# Reading a minibinder interface on a Thermococci nucleotidyl transferase domain protein

Our target is a polymerase nucleotidyl transferase domain-containing protein from Thermococci, possibly just one domain of it: MNWQLALEKFLEKWKKKDFVEAALLTGSYAIGMETKYSDVDVYIILSDSVDWRERGNKVIDGVLIEYFANPPRQIRHYFEKDFKQNRRSAARIITIGKVLFDKTGIAKELKKEALEYMKKPFQKPDKVWIETANYFLWDGLDGVKDAKERNDPSFFYLYHLTLSRALEVYSKFLCIEVPPASKVYRLFTNEKFRKAYLFEPFPDEKFVALFLNAMQEEKVEALEELILYVFERMGRFSIDGWQLKTKTEV

We start from this 92-residue minibinder: SSSQLLAELVRAFRNGDYDAAKEVLEEVMRENPESGNFRKIRSFLLDFAAAMGVSLDDQIKFMREFFSMDLKNSDADELFEMLKEYVEKHFS

Co-folded model of the target and the binder:
């Protein structure tokens, strides 16, 4: 398949519109990690004069193109929204994207802003959050144990839900970007993949080993070992005597 | 079973079948008597929130709000209205 020709055909309709200011090639094609199953990902930067945004798909010459079209104010909103959740998804897309055209210089400007978000430090969670997050993980693990004891089919759902919660809680405690669920295995096992997407190494190799083991084994003992390790790192959680005080609402 | 109740609650909320949702909550409360099982009711509702796509931060906030509630004196209708308001506020 000649994906460059399909992309050129797709872009012709967008490029001639006055309210389209730039476009980026994004995703796996932008970083050379594409497979025969990869979509061609396109990010269209609109004028701030429009009050709409769009996403869609188009098949051109057998090539599946996935696209987003956003004005700059919406893109900047996504930078901030992601960051508040310890994520950098929009900033990463803009940073790694290759400029296909830029009529106004807006793509260059947004890339500069995106790179700032890629470097921006995350805030440390407060002590109330940390204490509540520990109980939250303990409660999830207890639910997994209960489901296992009852031979409940929900065991596998609760298991992987709890595993995912442990990753996000611990990432937020470490003040790092939460590894996205769709990429976490490759981010932890493939240095080339990680570097291509501009992810830093996860700063705790023991957590990574325990996480991968729990993901592969699907056993309560493996999940418990991971969560007990997180408790030790986050301040030695114990259910005995645990309490939470909060301000009254009235 | 708790997996059946969870699936039923998700289906009920997604379809707007609030009578079915209340029946599920009544069953959850009946299986978890007030005297010792508030934690299990709370855990079930957190798993429901996760299944509805509620963010981790909002799940943790919901858990904190649950600690301030008097489930001992609440019934299924009160629990349902709280859950409905929570879902409408955080799920869109």
């Amino acid at each position: 398949m000649n994906w460059q020709l399909a992309l050129e055909k797709f872009l012709e309709k967008w490029k001639k519109k006055d309210f389209v200011e730039a476009a980026l090639l994004t995703g796996s094609y932008a970083i050379g990690m594409e497979t025969k199953y990869s979509d061609v990902d396109v990010y269209i930067i609109l004028s701030d004069s429009v009050d709409w945004r769009e996403r869609g798909n188009k098949v051109i010459d057998g090539v599946l193109i996935e696209y987003f079209a956003n004005p700059p104010r919406q893109i900047r909103h996504y930078f901030e929204k992601d960051f508040k959740q310890n994520r950098r998804s929009a900033a990463r897309i803009i940073t790694i994207g290759k400029v296909l055209f830029d009529k106004t210089g807006i793509a260059k400007e947004l890339k500069k802003e995106a790179l700032e978000y890629m470097k921006k430090p995350f805030q440390k969670p407060d002590k109330v959050w940390i204490e509540t997050a520990n109980y939250f993980l303990w409660d999830g693990l207890d639910g997994v144990k209960d489901a296992k004891e009852r031979n409940d089919p929900s065991f596998f759902y609760l298991y992987h839900l709890t595993l995912s919660r442990a990753l996000e809680v611990y990432s937020k405690f470490l003040c790092i970007e939460v590894p996205p669920a769709s990429k976490v295995y490759r981010l932890f096992t493939n240095e080339k993949f990680r570097k291509a997407y501009l992810f830093e190494p996860f700063p705790d190799e023991k957590f990574v080993a325990l996480f991968l083991n729990a993901m592969q084994e699907e056993k309560v003992e493996a999940l418990e070992e991971l969560i007990l390790y997180v408790f030790e790192r986050m301040g030695r959680f114990s259910i005995d005597g645990w309490q939470l005080k909060t301000k009254t609402e009235v | 079973s708790s997996s059946q109740l969870l699936a039923e609650l998700v289906r009920a909320f997604r379809n707007g079948d609030y009578d079915a949702a209340k029946e599920v909550l009544e069953e959850v409360m009946r299986e978890n008597p007030e005297s010792g099982n508030f934690r299990k009711i709370r855990s079930f509702l957190l798993d429901f929130a996760a299944a509805m796509g509620v963010s981790l931060d909002d799940q943790i906030k919901f858990m904190r709000e649950f600690f301030s509630m008097d489930l001992k004196n609440s019934d299924a209708d009160e629990l349902f209205e709280m859950l409905k308001e929570y879902v409408e506020k955080h799920f869109s």

The site is mostly helical. The target's W129, T132, A133, Y135 and F136 form a largely nonpolar patch, which the binder covers with helix 4. Binder helix 3 faces the acidic D139, D142 and D146 and reaches R165, while the start of helix 1 lies near R150, D152 and S154.

Every structure and outcome here comes from computation, and none from experiment. Each step makes substitutions in the best design so far, which we call the parent.

## 1. L46W and I60E

We begin with binder L46, in helix 3, which packs on target F136 and makes a backbone hydrogen bond to R165. I60, in helix 4, rests against W129, T132, A133 and F136. With L46W and I60E on the binder, predicted binding is down from the parent.

No reliable bound pose emerges. Tryptophan may crowd the interface, or glutamate may bury a charge in the nonpolar patch. We keep the starting design.

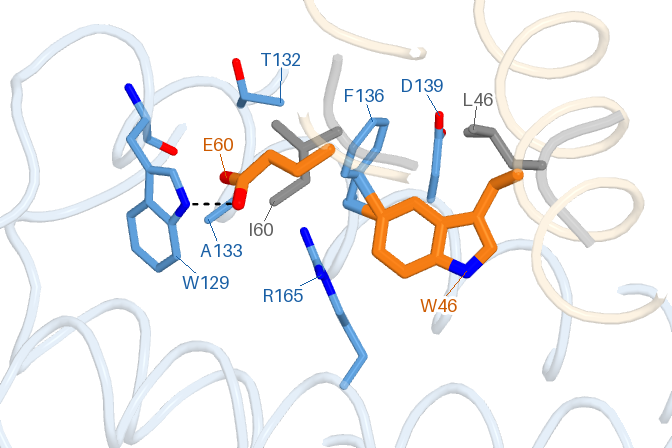
L46W and I60E near target W129, T132, A133, F136 and R165, with old side chains gray, new ones orange and target residues blue. Here and below, any dashes link polar atoms that lie close in one sampled model; some don't hold up in repeat predictions, and the text doesn't count them.

## 2. R39M

Binder R39, in helix 3, lies against target W138 and forms salt bridges with D139 and D142. The R39M mutant is classified as reducing predicted affinity.

The model cannot place it with confidence. Methionine keeps a long side chain but has no charge, so the acidic patch probably needs the cation here. R39 stays.

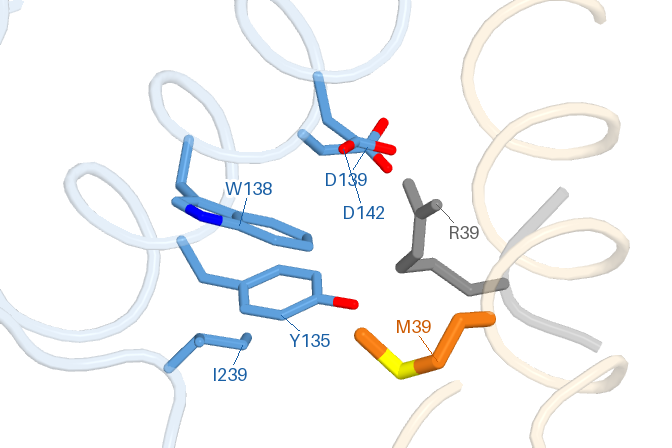
R39M beside target W138, D139 and D142.

## 3. S43Q and D47A

Also in helix 3, binder S43 hydrogen-bonds to target D139, while D47 touches L158 and pairs with R165. For S43Q with D47A, the computed affinity shows an improvement over the parent.

Q43 packs on D139 and hydrogen-bonds to its side chain, its backbone and D142. A47 gives up the salt bridge but makes a backbone hydrogen bond to Y157. Nearby, binder R42 replaces R39 as the salt-bridge partner of D139, and M63 leaves T132. Glutamine's longer reach is a plausible explanation, though we cannot separate the substitutions. Both go forward.

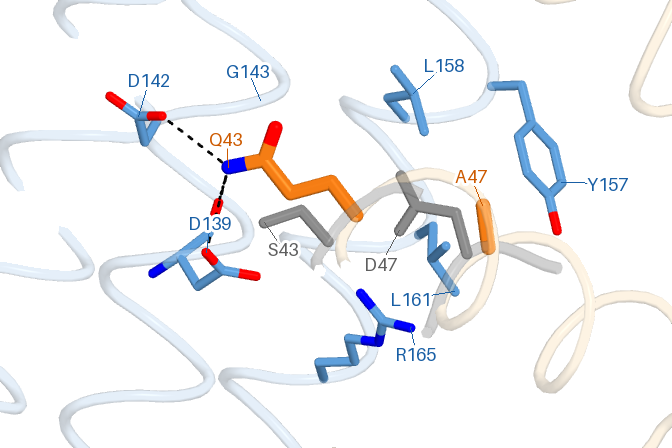
S43Q and D47A among target D139, D142, Y157, L158 and R165.

## 4. I60S and R64M

In helix 4, binder I60 covers the patch around target W129 and F136, and R64 leans on T132 and L244. Introduced into this binder, I60S and R64M are a major setback for predicted binding.

The bound arrangement becomes uncertain. Serine likely leaves the patch underfilled, and losing arginine's polar tip may add to the cost. The parent stands.

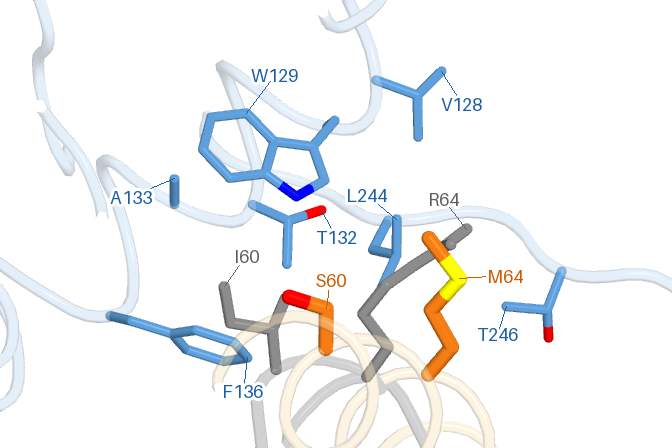
I60S and R64M with target W129, T132, F136 and L244.

## 5. Q59E and R64Y

Binder Q59, in helix 4, packs on target F136 and hydrogen-bonds to R165, while R64 lies along T132 and L244. With Q59E and R64Y, modelled binding falls far below the parent's.

We get no trustworthy pose. You might expect glutamate to suit R165, but it would also put a charge against F136, and a rigid tyrosine may fit poorly where arginine could bend. Either could be responsible, and neither is kept.

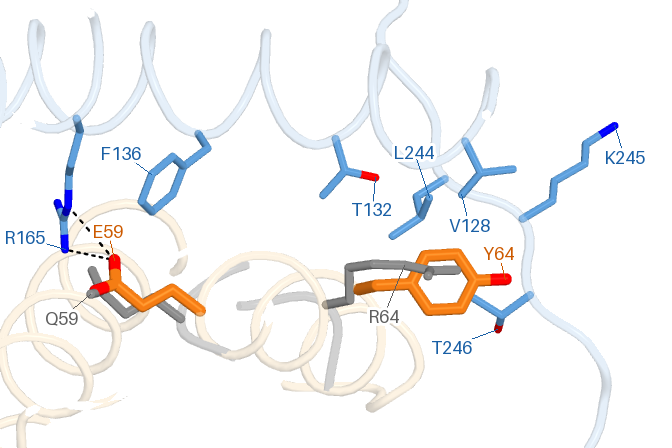
Q59E and R64Y near target T132, F136, R165 and L244.

## 6. K40R

Binder K40, in helix 3, makes salt bridges with target D142 and D146. The model classes the K40R mutant as affinity-enhancing.

R40 holds only the D146 bridge and comes close to the like-charged R150, while binder R39 loses its packing on W138. These contacts do not readily explain the gain, although arginine's broad tip may engage D146 better. K40R joins the parent.

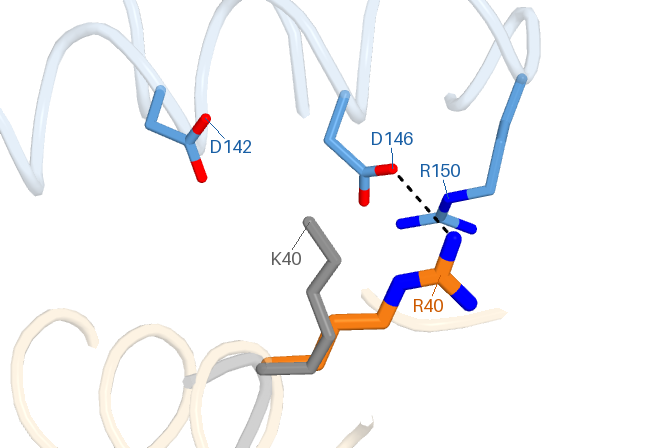
K40R facing target D142, D146 and R150.

## 7. S3M and F67L

Binder S3, in helix 1, touches target S154, and F67, in helix 4, packs on Y135, W242 and L244. The affinity prediction for S3M with F67L is an improvement on the parent.

M3 reaches Y157 as well as S154, and L67 retains Y135 and W242. Binder S68 gains a hydrogen bond to T246, while A47 loses its bond to Y157. Methionine may help by covering the aromatic ring, or the smaller leucine may let helix 4 settle. We carry both forward.

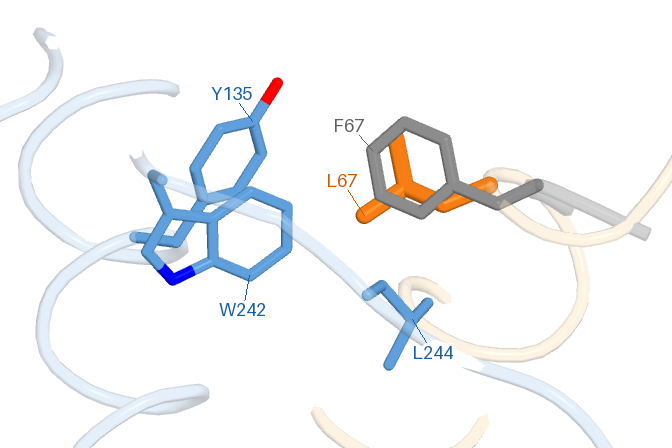
F67L against target Y135, W242 and L244.

## 8. D57M and I60Y

In helix 4, binder D57 hydrogen-bonds to target W129 and forms a salt bridge with K172, and I60 sits on the adjoining nonpolar patch. Together, D57M and I60Y are predicted to be a severe setback for binding.

No convincing complex is found. Methionine cannot replace aspartate's polar interactions, and tyrosine may bury a hydroxyl without a partner. The parent is unchanged.

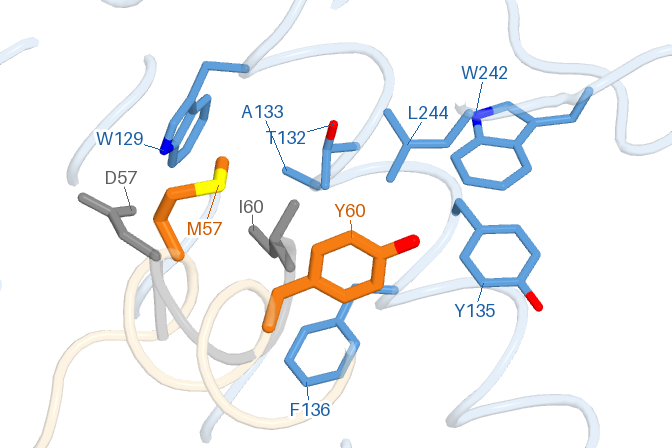
D57M and I60Y near target W129, T132, A133 and F136.

## 9. Q43R and I60F

Binder Q43 hydrogen-bonds to target D139 and D142, and I60 packs on W129, T132, A133 and F136. With Q43R and I60F, predicted binding is about level with the parent.

R43 forms salt bridges with both aspartates, and F60 touches the same residues as isoleucine. Binder R40 gains packing on R150, but R39 loses D142 and L56 loses R165. The new arginine may simply take over its neighbor's job. Position 60 apparently has room for a ring, so size alone is unlikely to explain step 8. Neither substitution is adopted.

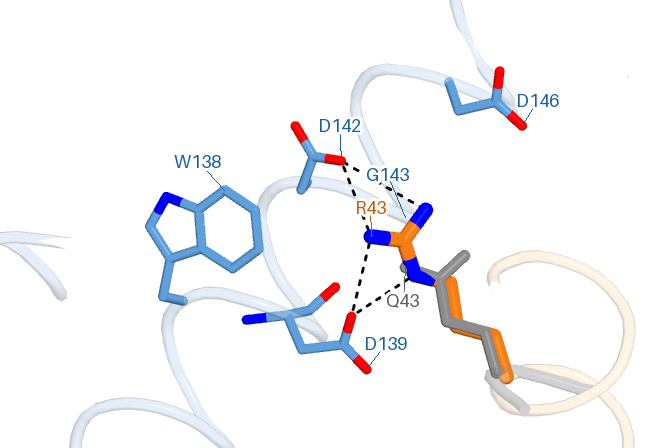
Q43R beside target D139, D142 and G143.

## 10. S68A

Binder S68, in helix 4, touches target T246 and hydrogen-bonds to it. The S68A mutant comes out as roughly neutral for computed affinity.

Alanine keeps the packing and drops the hydrogen bond. That bond probably contributes little, as is common where water can substitute for it. We stay with serine.

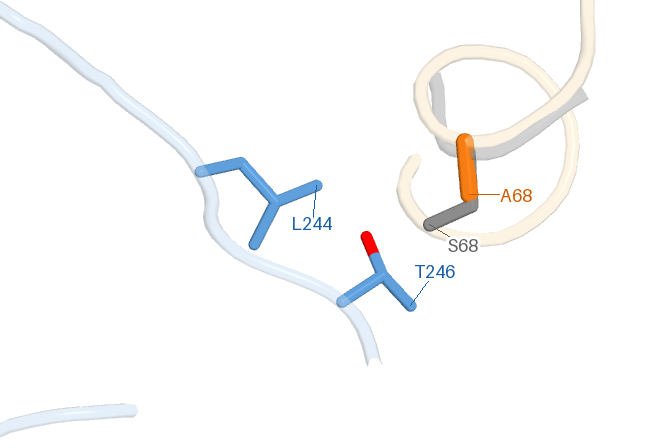
S68A next to target L244 and T246.

## 11. S2Y and R40H

Binder S2, at the start of helix 1, hydrogen-bonds to target D152, and R40 pairs with D146 near R150. For S2Y with R40H, predicted affinity shows no real departure from the parent.

Y2 packs on S154 and L158 instead, and H40 hydrogen-bonds to D146. Both changes may be tolerated, or a gain may offset a loss. The parent remains.

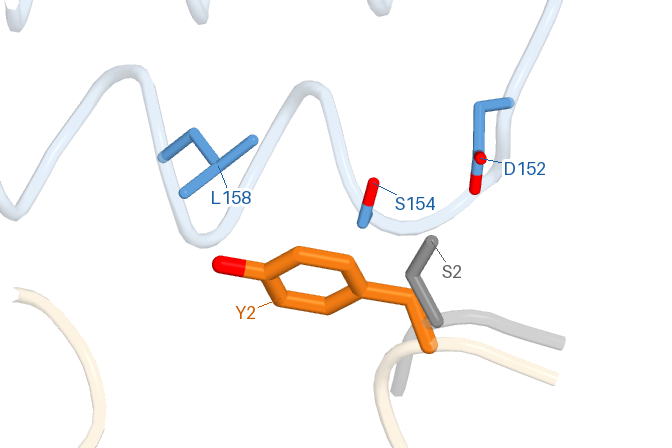
S2Y near target D152, S154 and L158.

## 12. L6I and R40V

Binder L6, in helix 1, packs on target Y157, while R40 has its salt bridge to D146. Introduced here, L6I and R40V are a setback for modelled binding.

I6 only grazes Y157 and V40 makes no lasting contact, though binder M3 gains a backbone hydrogen bond to S154. Lysine, arginine and histidine all reach D146, which a short nonpolar valine cannot do. That may be the cost, but so may the looser packing on Y157. We discard both.

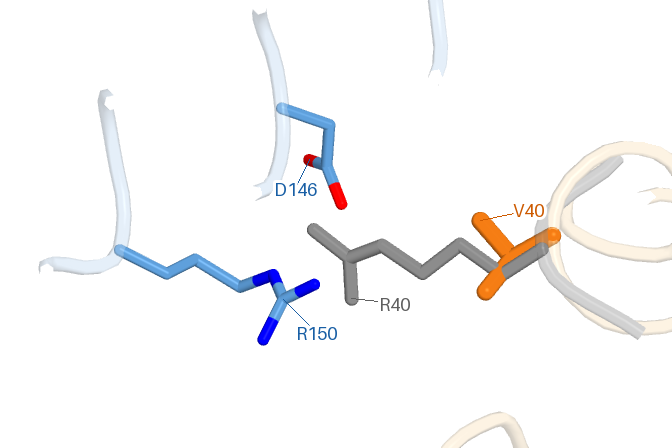
R40V opposite target D146 and R150.

## 13. S2E

Now we change binder S2 alone, with its hydrogen bond to target D152. With S2E, expected binding is essentially flat against the parent.

E2 forms a salt bridge with R150 but sits near the negative D152, so attraction and repulsion may cancel. Taken with step 11, this suggests a permissive position. S2 is retained.

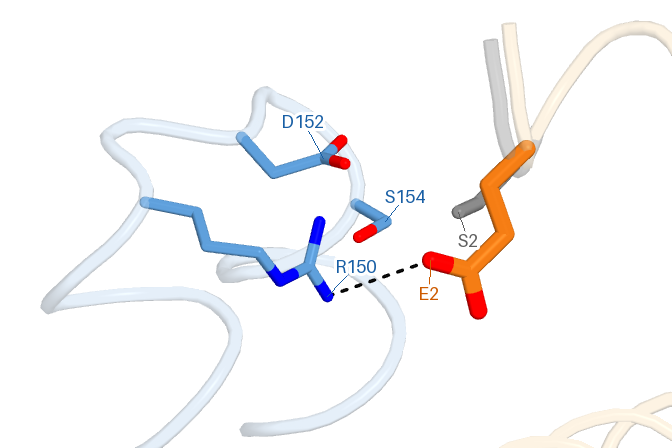
S2E among target R150, D152 and S154.

## 14. Q59W

Binder Q59 lies against target F136 and hydrogen-bonds to R165. The Q59W mutant is predicted to be strongly affinity-reducing.

It has no well-defined pose, and this time a single substitution is responsible. Tryptophan is probably too bulky and cannot reproduce the bond to R165. Together with step 5, this points to a slim, neutral, polar side chain. We keep glutamine.

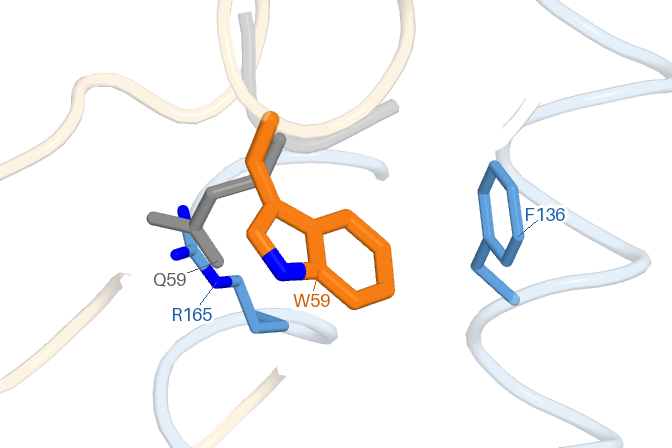
Q59W with target F136 and R165.

## 15. A21G and F66Y

Neither binder A21, in helix 2, nor F66, in helix 4, makes persistent contact with the target. The affinity forecast for A21G with F66Y is about the same as for the parent.

The new residues also stay off the target, which likely explains the result. Glycine can weaken a helix, but no cost shows here. Neither goes forward.

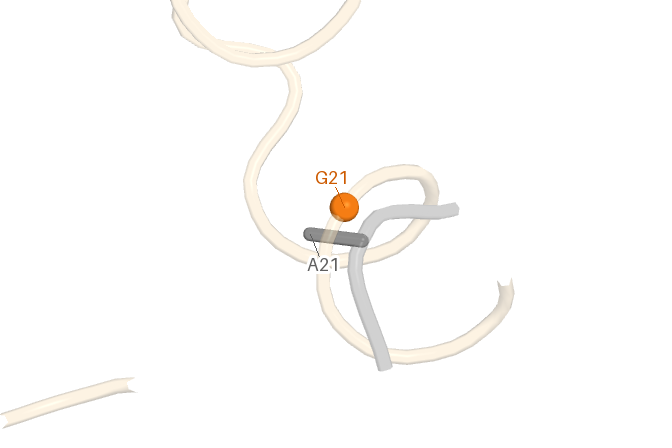
A21G, with no target residue close enough to be drawn.

## 16. L56F and L67P

In helix 4, binder L56 packs among target F136, R165, E168 and V169, while L67 rests on Y135 and W242. In this binder, L56F and L67P deal a large blow to predicted binding.

The model settles on no dependable pose. Proline lacks the backbone NH that a helix uses and may distort this one, while phenylalanine may overfill the space at 56. Both leucines stay.

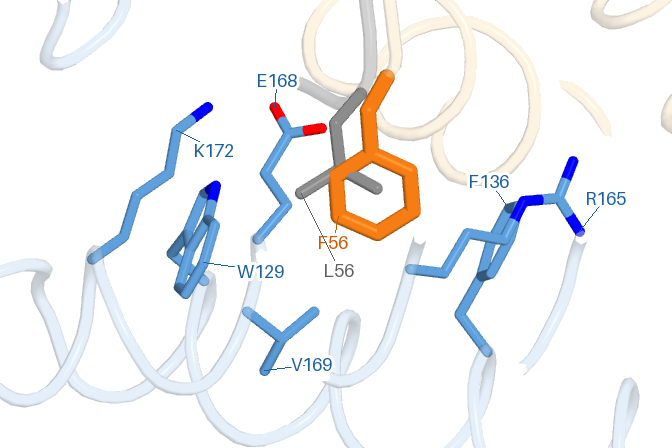
L56F near target F136, R165, E168 and V169.

## 17. A51E and I60L

Binder A51, in helix 3, just brushes target Y157, and I60 covers W129, T132, A133 and F136. With A51E and I60L, predicted binding is up on the parent.

E51 packs on Y157 and hydrogen-bonds to it, while L60 keeps isoleucine's partners. Binder R40 gains packing on R150, whereas S2 loses D152, A50 loses L161 and L56 loses R165. The hold on Y157 may drive the gain, or leucine may suit the helix and patch better. Both substitutions are kept.

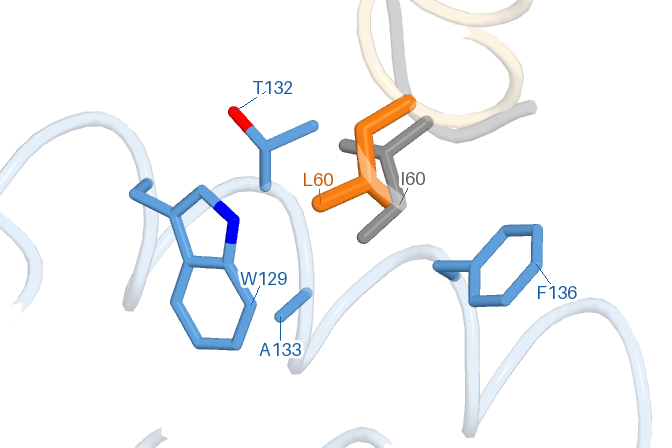
I60L against target W129, T132, A133 and F136.

## The final design

The best design overall comes from step 17, and it carries S3M, K40R, S43Q, D47A, A51E, I60L and F67L: SSMQLLAELVRAFRNGDYDAAKEVLEEVMRENPESGNFRRIRQFLLAFAAEMGVSLDDQLKFMREFLSMDLKNSDADELFEMLKEYVEKHFS

Its predicted binding is far better than that of the starting design, and its interface is modelled with confidence.

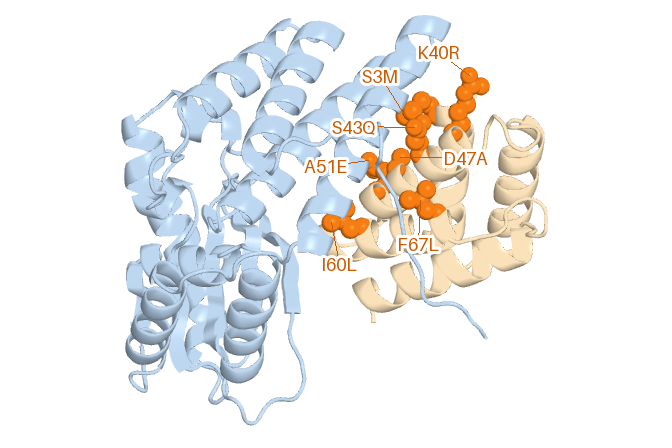
The whole final complex, with the target pale blue, the binder pale orange and side chains that differ from the start as orange spheres.

## What this target wants

The predictions favor a nonpolar core, with binder L46, L56, L60, M63 and L67 covering the target surface around W129, Y135, F136 and W242. Position 60 accepts isoleucine, leucine or phenylalanine. Beside this core, they favor Q59 for R165, D57 for W129 and K172, and R64 against T132, although only position 59 was tested alone.

Across from the target's aspartates, they favor long cationic or hydrogen-bonding side chains: arginine at binder 39, 40 and 42, and glutamine or arginine at 43. Target Y157 is best served by M3, L6 and E51, each tested only alongside another change. Binder positions 2, 21, 66 and 68 appear tolerant.

The predictions argue most directly against removing the charge at 39 or placing tryptophan at 59. From paired substitutions, they also caution against polar residues at 60, bulky rings at 46 and 56, a short nonpolar residue at 40, and proline in helix 4.